# Fitting a nanobody to a DUF7662 protein

The surface our nanobody covers belongs to a DUF7662 domain-containing protein from an unclassified Paenibacillus. It comprises two helices, a short strand and nearby loops, mixing charged and hydrophobic side chains.

Target: MFKFENISRVLQLTDNNQATLKIEHLNELVKEIDPDGFPNSAYDKSWRTWWSNNKSSPKRQCHAWLSVGWQTDVSKSKQGEYITFIRE

Starting nanobody: QVQLVESGGGSVQAGGSLRLSCAASGSVFNIVTMGWYRQAPGKQRELVAAITYGGSTNYADFVKGRFTISRDNAKNTVYLQMNSLKPEDTAVYYCKARKLLQGEIDLIVKYWGQGTQVTVSS

Structure prediction before any mutation:
Amino acid sequence: MFKFENISRVLQLTDNNQATLKIEHLNELVKEIDPDGFPNSAYDKSWRTWWSNNKSSPKRQCHAWLSVGWQTDVSKSKQGEYITFIRE
Amino acid sequence: QVQLVESGGGSVQAGGSLRLSCAASGSVFNIVTMGWYRQAPGKQRELVAAITYGGSTNYADFVKGRFTISRDNAKNTVYLQMNSLKPEDTAVYYCKARKLLQGEIDLIVKYWGQGTQVTVSS
């Protein structure tokens, strides 16, 4: 089971081409699959890299949103507070 | 709004089985996950099992293998089949749903049922 699968479901339910989600709420969804939730790098000074769309590994979290046609836009996001997702 | 109604609780001897049901009604369109939690006296509420809309499941370590969560999407209902029950399973069992509310900031909100008592005697 992919740890971040619930993020895919949230984005599939979104009607708009932009979704701005509280990181706190996403973390609670992830904790339903893995009680450890998001790592520190999702919150600390490396957060832009953690939330990036880089597909360097098949286990990277970005597959949760890229697989359903969405991307993060960290320029419309705020460290520790919310992440903005966009699609065409 | 979402209303969650649990049923199927009761008293059973150790080794027995119970099947809990949770029916969701109201605005159920954007439910992301549903799950079962339990709370024994003097303890914190803890996850028992969760299921996504797509049917992926997760179980707490203490119940894996004995309990099975399932769903009927046509009835907006989730079930917890509880087998090989032990006295330490005695608790109030709560149904929980998480729902997406879209807006300028999108929110994922929780809804809880009233709970159903499960009592397992030795």

Numbering is sequential along each chain, not by an antibody scheme. Every structure and binding change here comes from a model's prediction, not from measurement. Each step modifies the working design, the best so far, and is compared with it.

## Step 1: N58I and L100A

Q: Binder N58 hydrogen-bonds to the backbone of target E32 and touches I33, while binder L100 rests on target V10 and L13. Do N58I and L100A leave predicted binding increased, decreased or unchanged?

A: Sharply decreased, so neither stays. The model cannot place the binder reliably, and either position could be responsible.

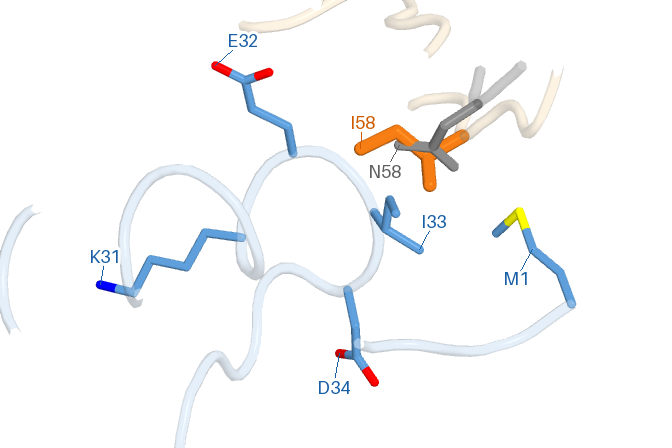
N58I beside target M1 and K31 to D34, with the old side chain gray, the new orange and target residues blue. Each close-up shows one of several predicted models, with close polar atoms joined by dashes; the text goes by what most predictions agree on, which may be fewer bonds.

## Step 2: E104L and L107E

Q: In the binder's CDR3, E104 grazes target T20 and L107 lies against target K22 and H25. Do E104L and L107E compromise predicted recognition?

A: Yes, and both are dropped. L104 still only grazes, while E107 keeps target H25 and forms a salt bridge with K22. That bridge may not repay the loss of leucine's hydrophobic packing.

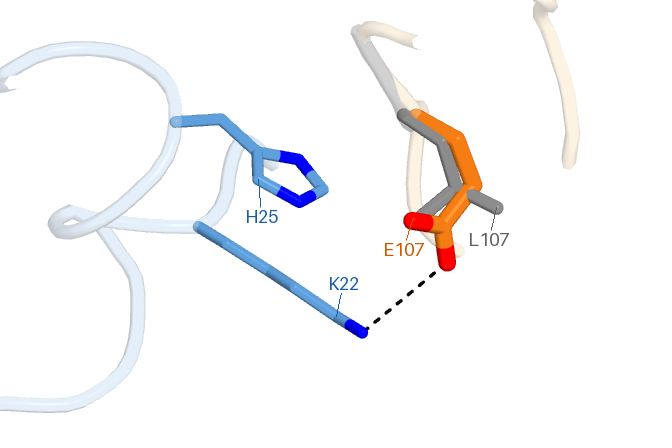
L107E with target K22 and H25.

## Step 3: S56V and R98F

Q: Binder S56 hydrogen-bonds to target E5. Binder R98 lies across target E28, L29 and E32, pairing with both glutamates. True or false: with S56V and R98F, the binder is predicted to outperform the working design.

A: True, and both carry forward. V56 meets target M1 and E5, F98 covers arginine's patch, and binder Y37 replaces T33 in bonding to target E32. This acidic stretch may suit a ring that covers its leucine and the glutamates' carbon atoms, though neither substitution is tested alone.

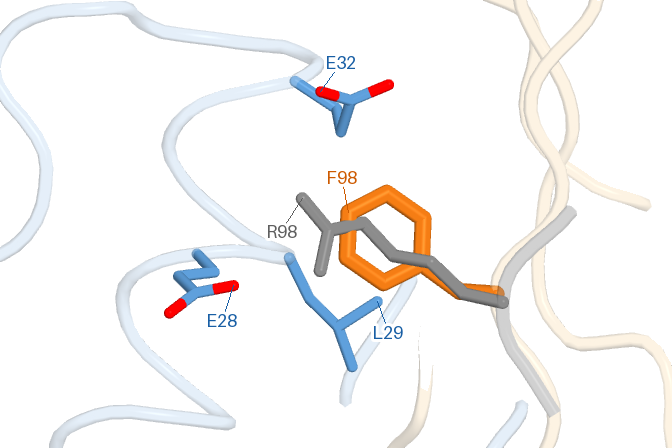
R98F with target E28, L29 and E32.

## Step 4: I31Y and Y53F

Q: Binder I31 bonds through its backbone to target R9, which binder Y53 also touches. Is predicted binding increased, decreased or unchanged by I31Y and Y53F?

A: Greatly decreased, so both are discarded. Y31 brushes target L13, and F53 settles against it. Both positions let go of target R9, a plausible cause.

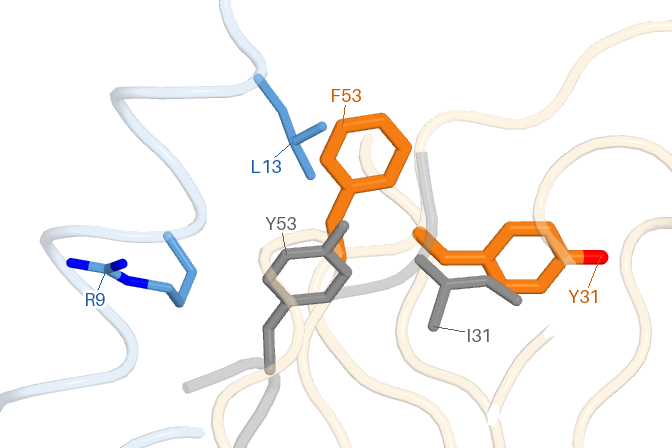
I31Y and Y53F with target R9 and L13.

## Step 5: K96H and I105Y

Q: Binder K96 forms a salt bridge with target E32, and binder I105 skims target T20. Do K96H and I105Y compromise modelled recognition?

A: Yes, severely, and neither is kept. No dependable arrangement emerges, so contacts cannot tell us whether lost charge or added bulk is responsible.

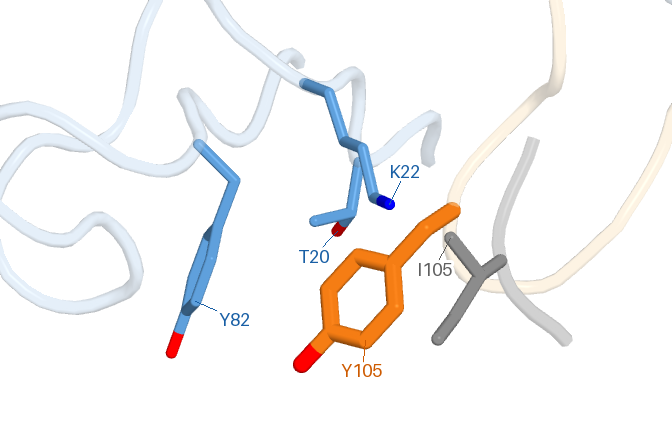
I105Y with target T20, K22 and Y82.

## Step 6: A50R and V56T

Q: In the binder's CDR2, A50 touches target E32 and V56 touches target M1 and E5. True or false: A50R with V56T would beat the working design in predicted binding.

A: False, it falls far behind and is dropped. R50 lies against target I33, while T56 bonds to target E5 but loses M1. Arginine may be too bulky here, or position 56 may prefer a nonpolar group.

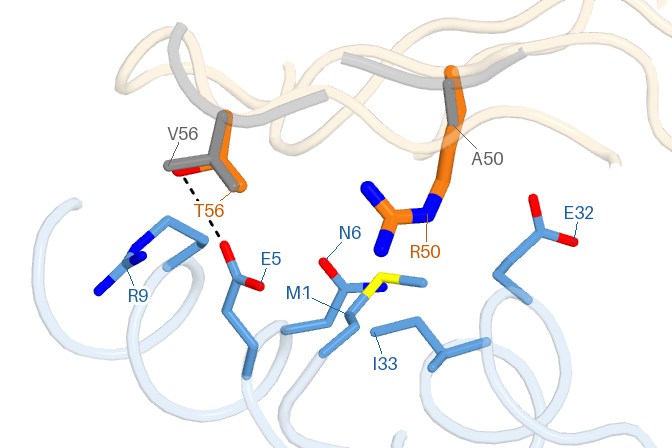
V56T and A50R with target M1, E5, E32 and I33, the old binder overlaid on the new pose.

## Step 7: V32I and D106N

Q: Binder V32, in CDR1, contacts target N6, R9, V10 and L29. Binder D106 pairs backbones with target T20 and touches L21. Do V32I and D106N raise, lower or preserve predicted binding?

A: They raise it, and both join the working design. Their partners stay the same, while binder Q102 gains a bond to target L13's backbone. Fuller packing or removal of a charge could help, but the contacts do not settle which.

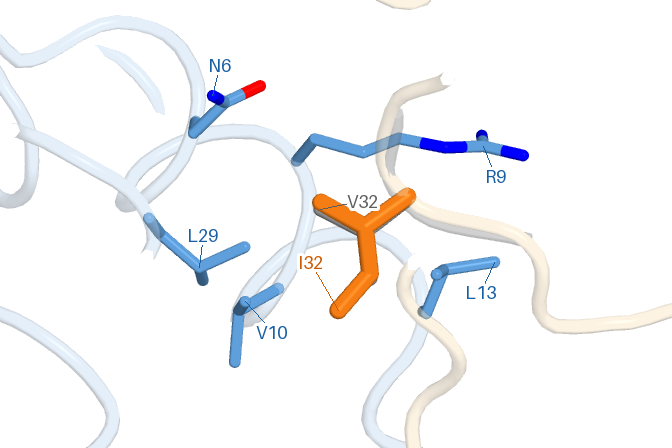
V32I with target N6, R9, V10, L13 and L29.

## Step 8: G54D

Q: Binder G54, in CDR2, makes a backbone hydrogen bond to target E5. Does G54D compromise predicted recognition?

A: No, recognition improves in the model, and D54 stays. It lies against target R9 and forms a salt bridge, probably the source of the gain. Binder T52 also reaches that arginine, and binder T33 regains its bond to target E32.

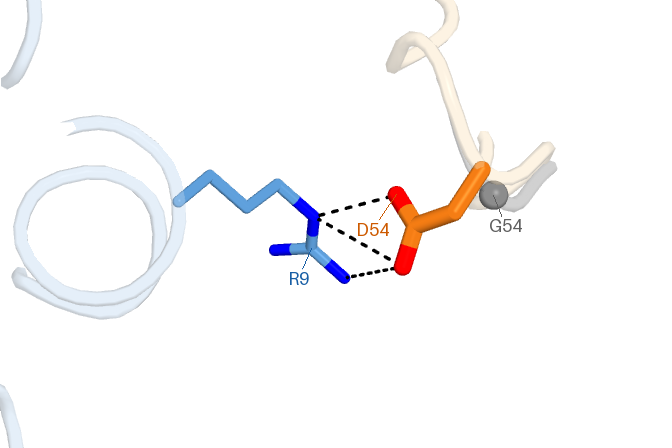
G54D with target R9, the old binder overlaid on the new pose.

## Step 9: F98Y and K110E

Q: Binder F98 covers target E28, L29 and E32, and binder K110 pairs with that E28. True or false: F98Y with K110E is expected to outperform the working design.

A: False, they roughly tie, and the working design stands. Y98 covers the same patch, while E110 finds no lasting partner. The salt bridge seems dispensable, unless tyrosine offsets its loss.

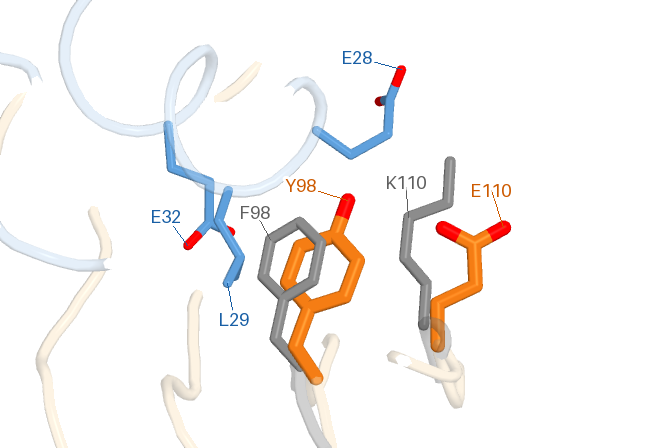
F98Y and K110E with target E28, L29 and E32.

## Step 10: D54G and I105L

Q: Binder D54 pairs with target R9, and binder I105 rests on target T20. After D54G and I105L, is computed binding increased, decreased or unchanged?

A: Decreased, so neither is adopted. L105 adds contact with target K22, while G54 returns to its bond with target E5. Given step 8, the lost salt bridge is the likely cause.

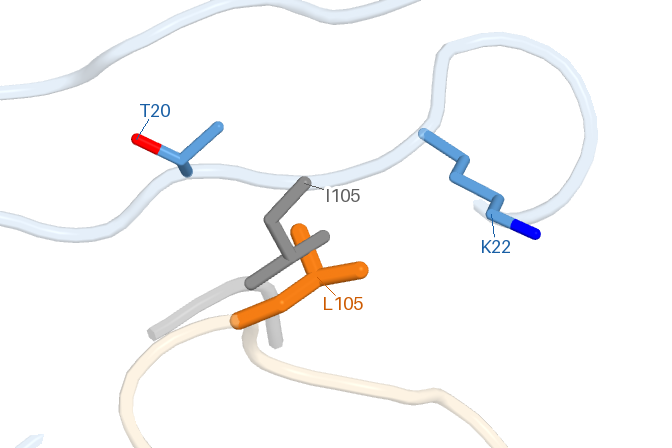
I105L with target T20 and K22.

## Step 11: I32D and F98K

Q: Binder I32 sits on target V10 and L29, and binder F98 on target E28, L29 and E32. Do I32D and F98K compromise predicted recognition?

A: Yes, badly, and both are discarded. The model finds no convincing placement. Burying charges against hydrophobic side chains is probably costly, though the two effects cannot be separated.

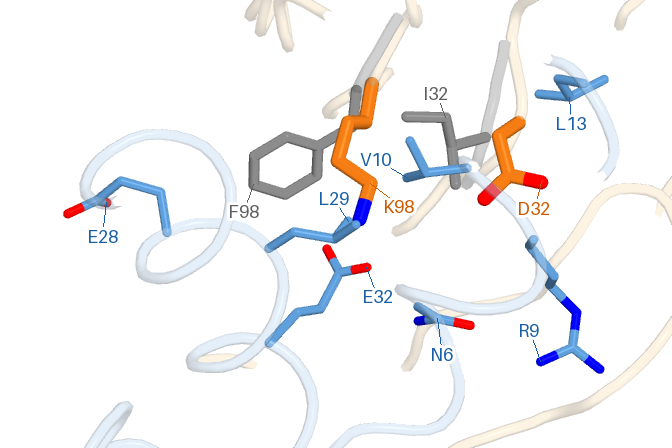
F98K and I32D with target V10, E28, L29 and E32, the variant overlaid on the earlier pose.

## Step 12: F98L and Q102R

Q: Binder F98 spans target E28, L29 and E32. Binder Q102 touches target T14 and bonds to the backbones of L13 and D15. True or false: F98L with Q102R is predicted to outperform the working design.

A: False, it underperforms and is set aside. L98 keeps the ring's partners. R102 gains a salt bridge with target D15 but loses that backbone bond and the T14 contact. Either leucine's smaller surface or arginine's altered fit could explain this.

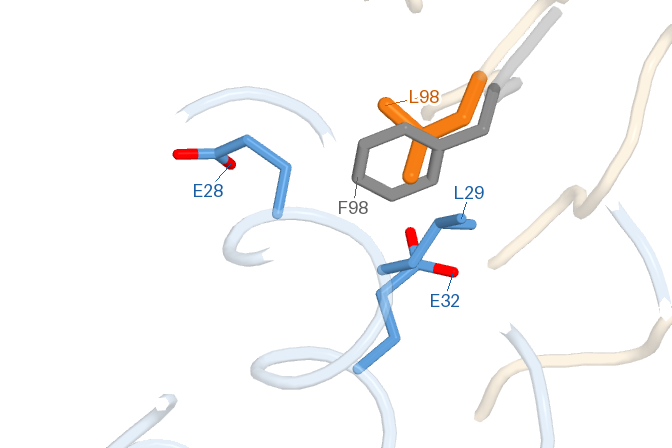
F98L with target E28, L29 and E32.

## Step 13: A50E and D54E

Q: Binder A50 touches target E32, and binder D54 pairs with target R9. Do A50E and D54E increase, decrease or preserve modelled binding?

A: They decrease it steeply, and neither stays. E50 bonds to target N6 but brings negative charge close to E32. E54 merely brushes target R9 and Q12. Repulsion and the missing bridge may both contribute.

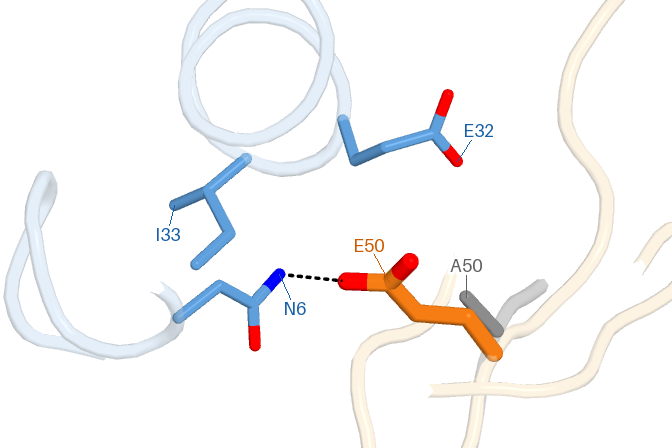
A50E with target N6, E32 and I33.

## Step 14: L107I

Q: Binder L107 leans on target K22 and H25. Does L107I compromise predicted recognition?

A: Yes, greatly, so leucine remains. I107 retains only target H25, while binder I108 loses target V10 and binder V56 loses target R9. Branching nearer the backbone may disturb how the loop sits.

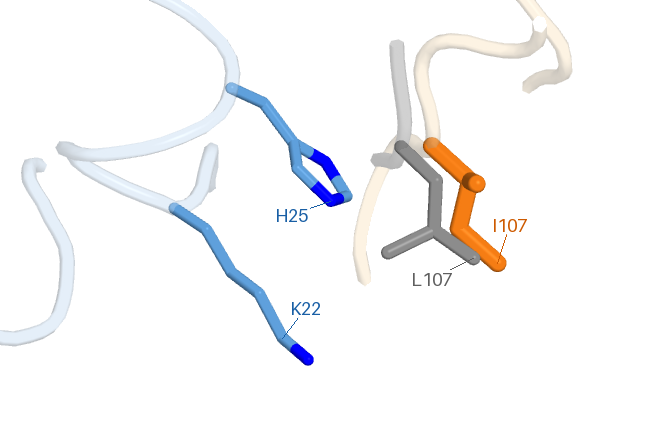
L107I with target K22 and H25.

## Step 15: N106L

Q: Binder N106 pairs backbones with target T20 and touches L21. True or false: N106L would surpass the working design in computed binding.

A: False, it does far worse and is dropped. L106 keeps those contacts and adds target T14 and A19, but binder I32 loses target V10 and binder T33 loses its bond to target E32. Extra local packing seems to shift the wider interface.

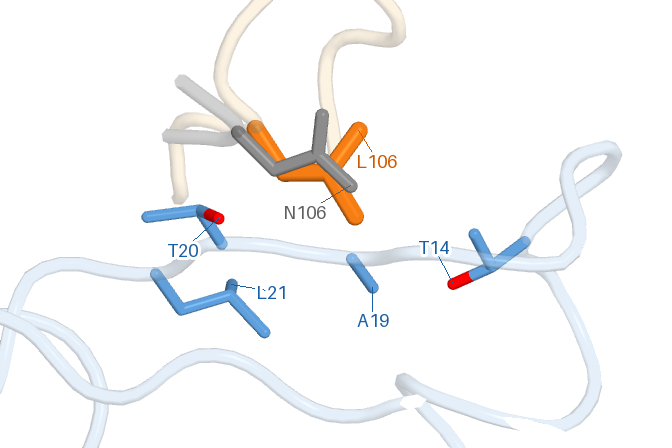
N106L with target T14, A19, T20 and L21.

## Step 16: T33V

Q: Binder T33, in CDR1, hydrogen-bonds to target E32. Does T33V leave predicted binding increased, decreased or unchanged?

A: Decreased, so threonine stays. V33 only skims target L29 and E32. Valine has a similar shape without the hydroxyl, suggesting that the hydrogen bond matters in this design.

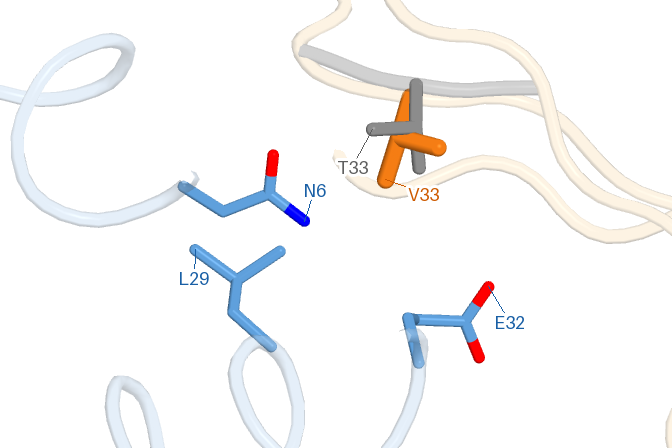
T33V with target N6, L29 and E32.

## What this target wants

The best design carries V32I, G54D, S56V, R98F and D106N, and is predicted to bind far better than the start, with a confidently modelled interface.

Final nanobody: QVQLVESGGGSVQAGGSLRLSCAASGSVFNIITMGWYRQAPGKQRELVAAITYDGVTNYADFVKGRFTISRDNAKNTVYLQMNSLKPEDTAVYYCKAFKLLQGEINLIVKYWGQGTQVTVSS

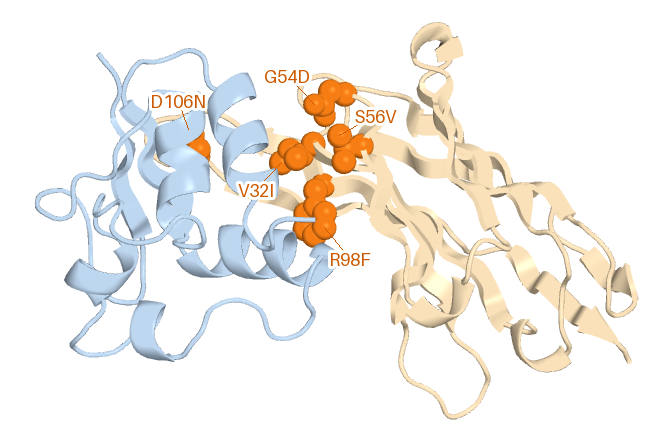
The final complex, with the target pale blue, the binder pale orange and substituted side chains as orange spheres.

On the target's helices, the predictions favor hydrophobic cover from binder I32 and L100, and an aromatic ring at binder position 98. Around these they favor precise polar partners: binder D54 for target R9, and the hydroxyls of binder T33 and Y37 for target E32. Along the target's strand and adjoining helix, they favor binder N106 pairing backbones, with L107 and I108 packing alongside. Single substitutions support D54, T33, N106 and L107, while the rest is inferred from paired changes or contacts.

The predictions argue against charges at binder positions 32 and 98, large charged residues at 50, and changes that release target R9. They also caution against chasing an extra local contact at the expense of the overall fit.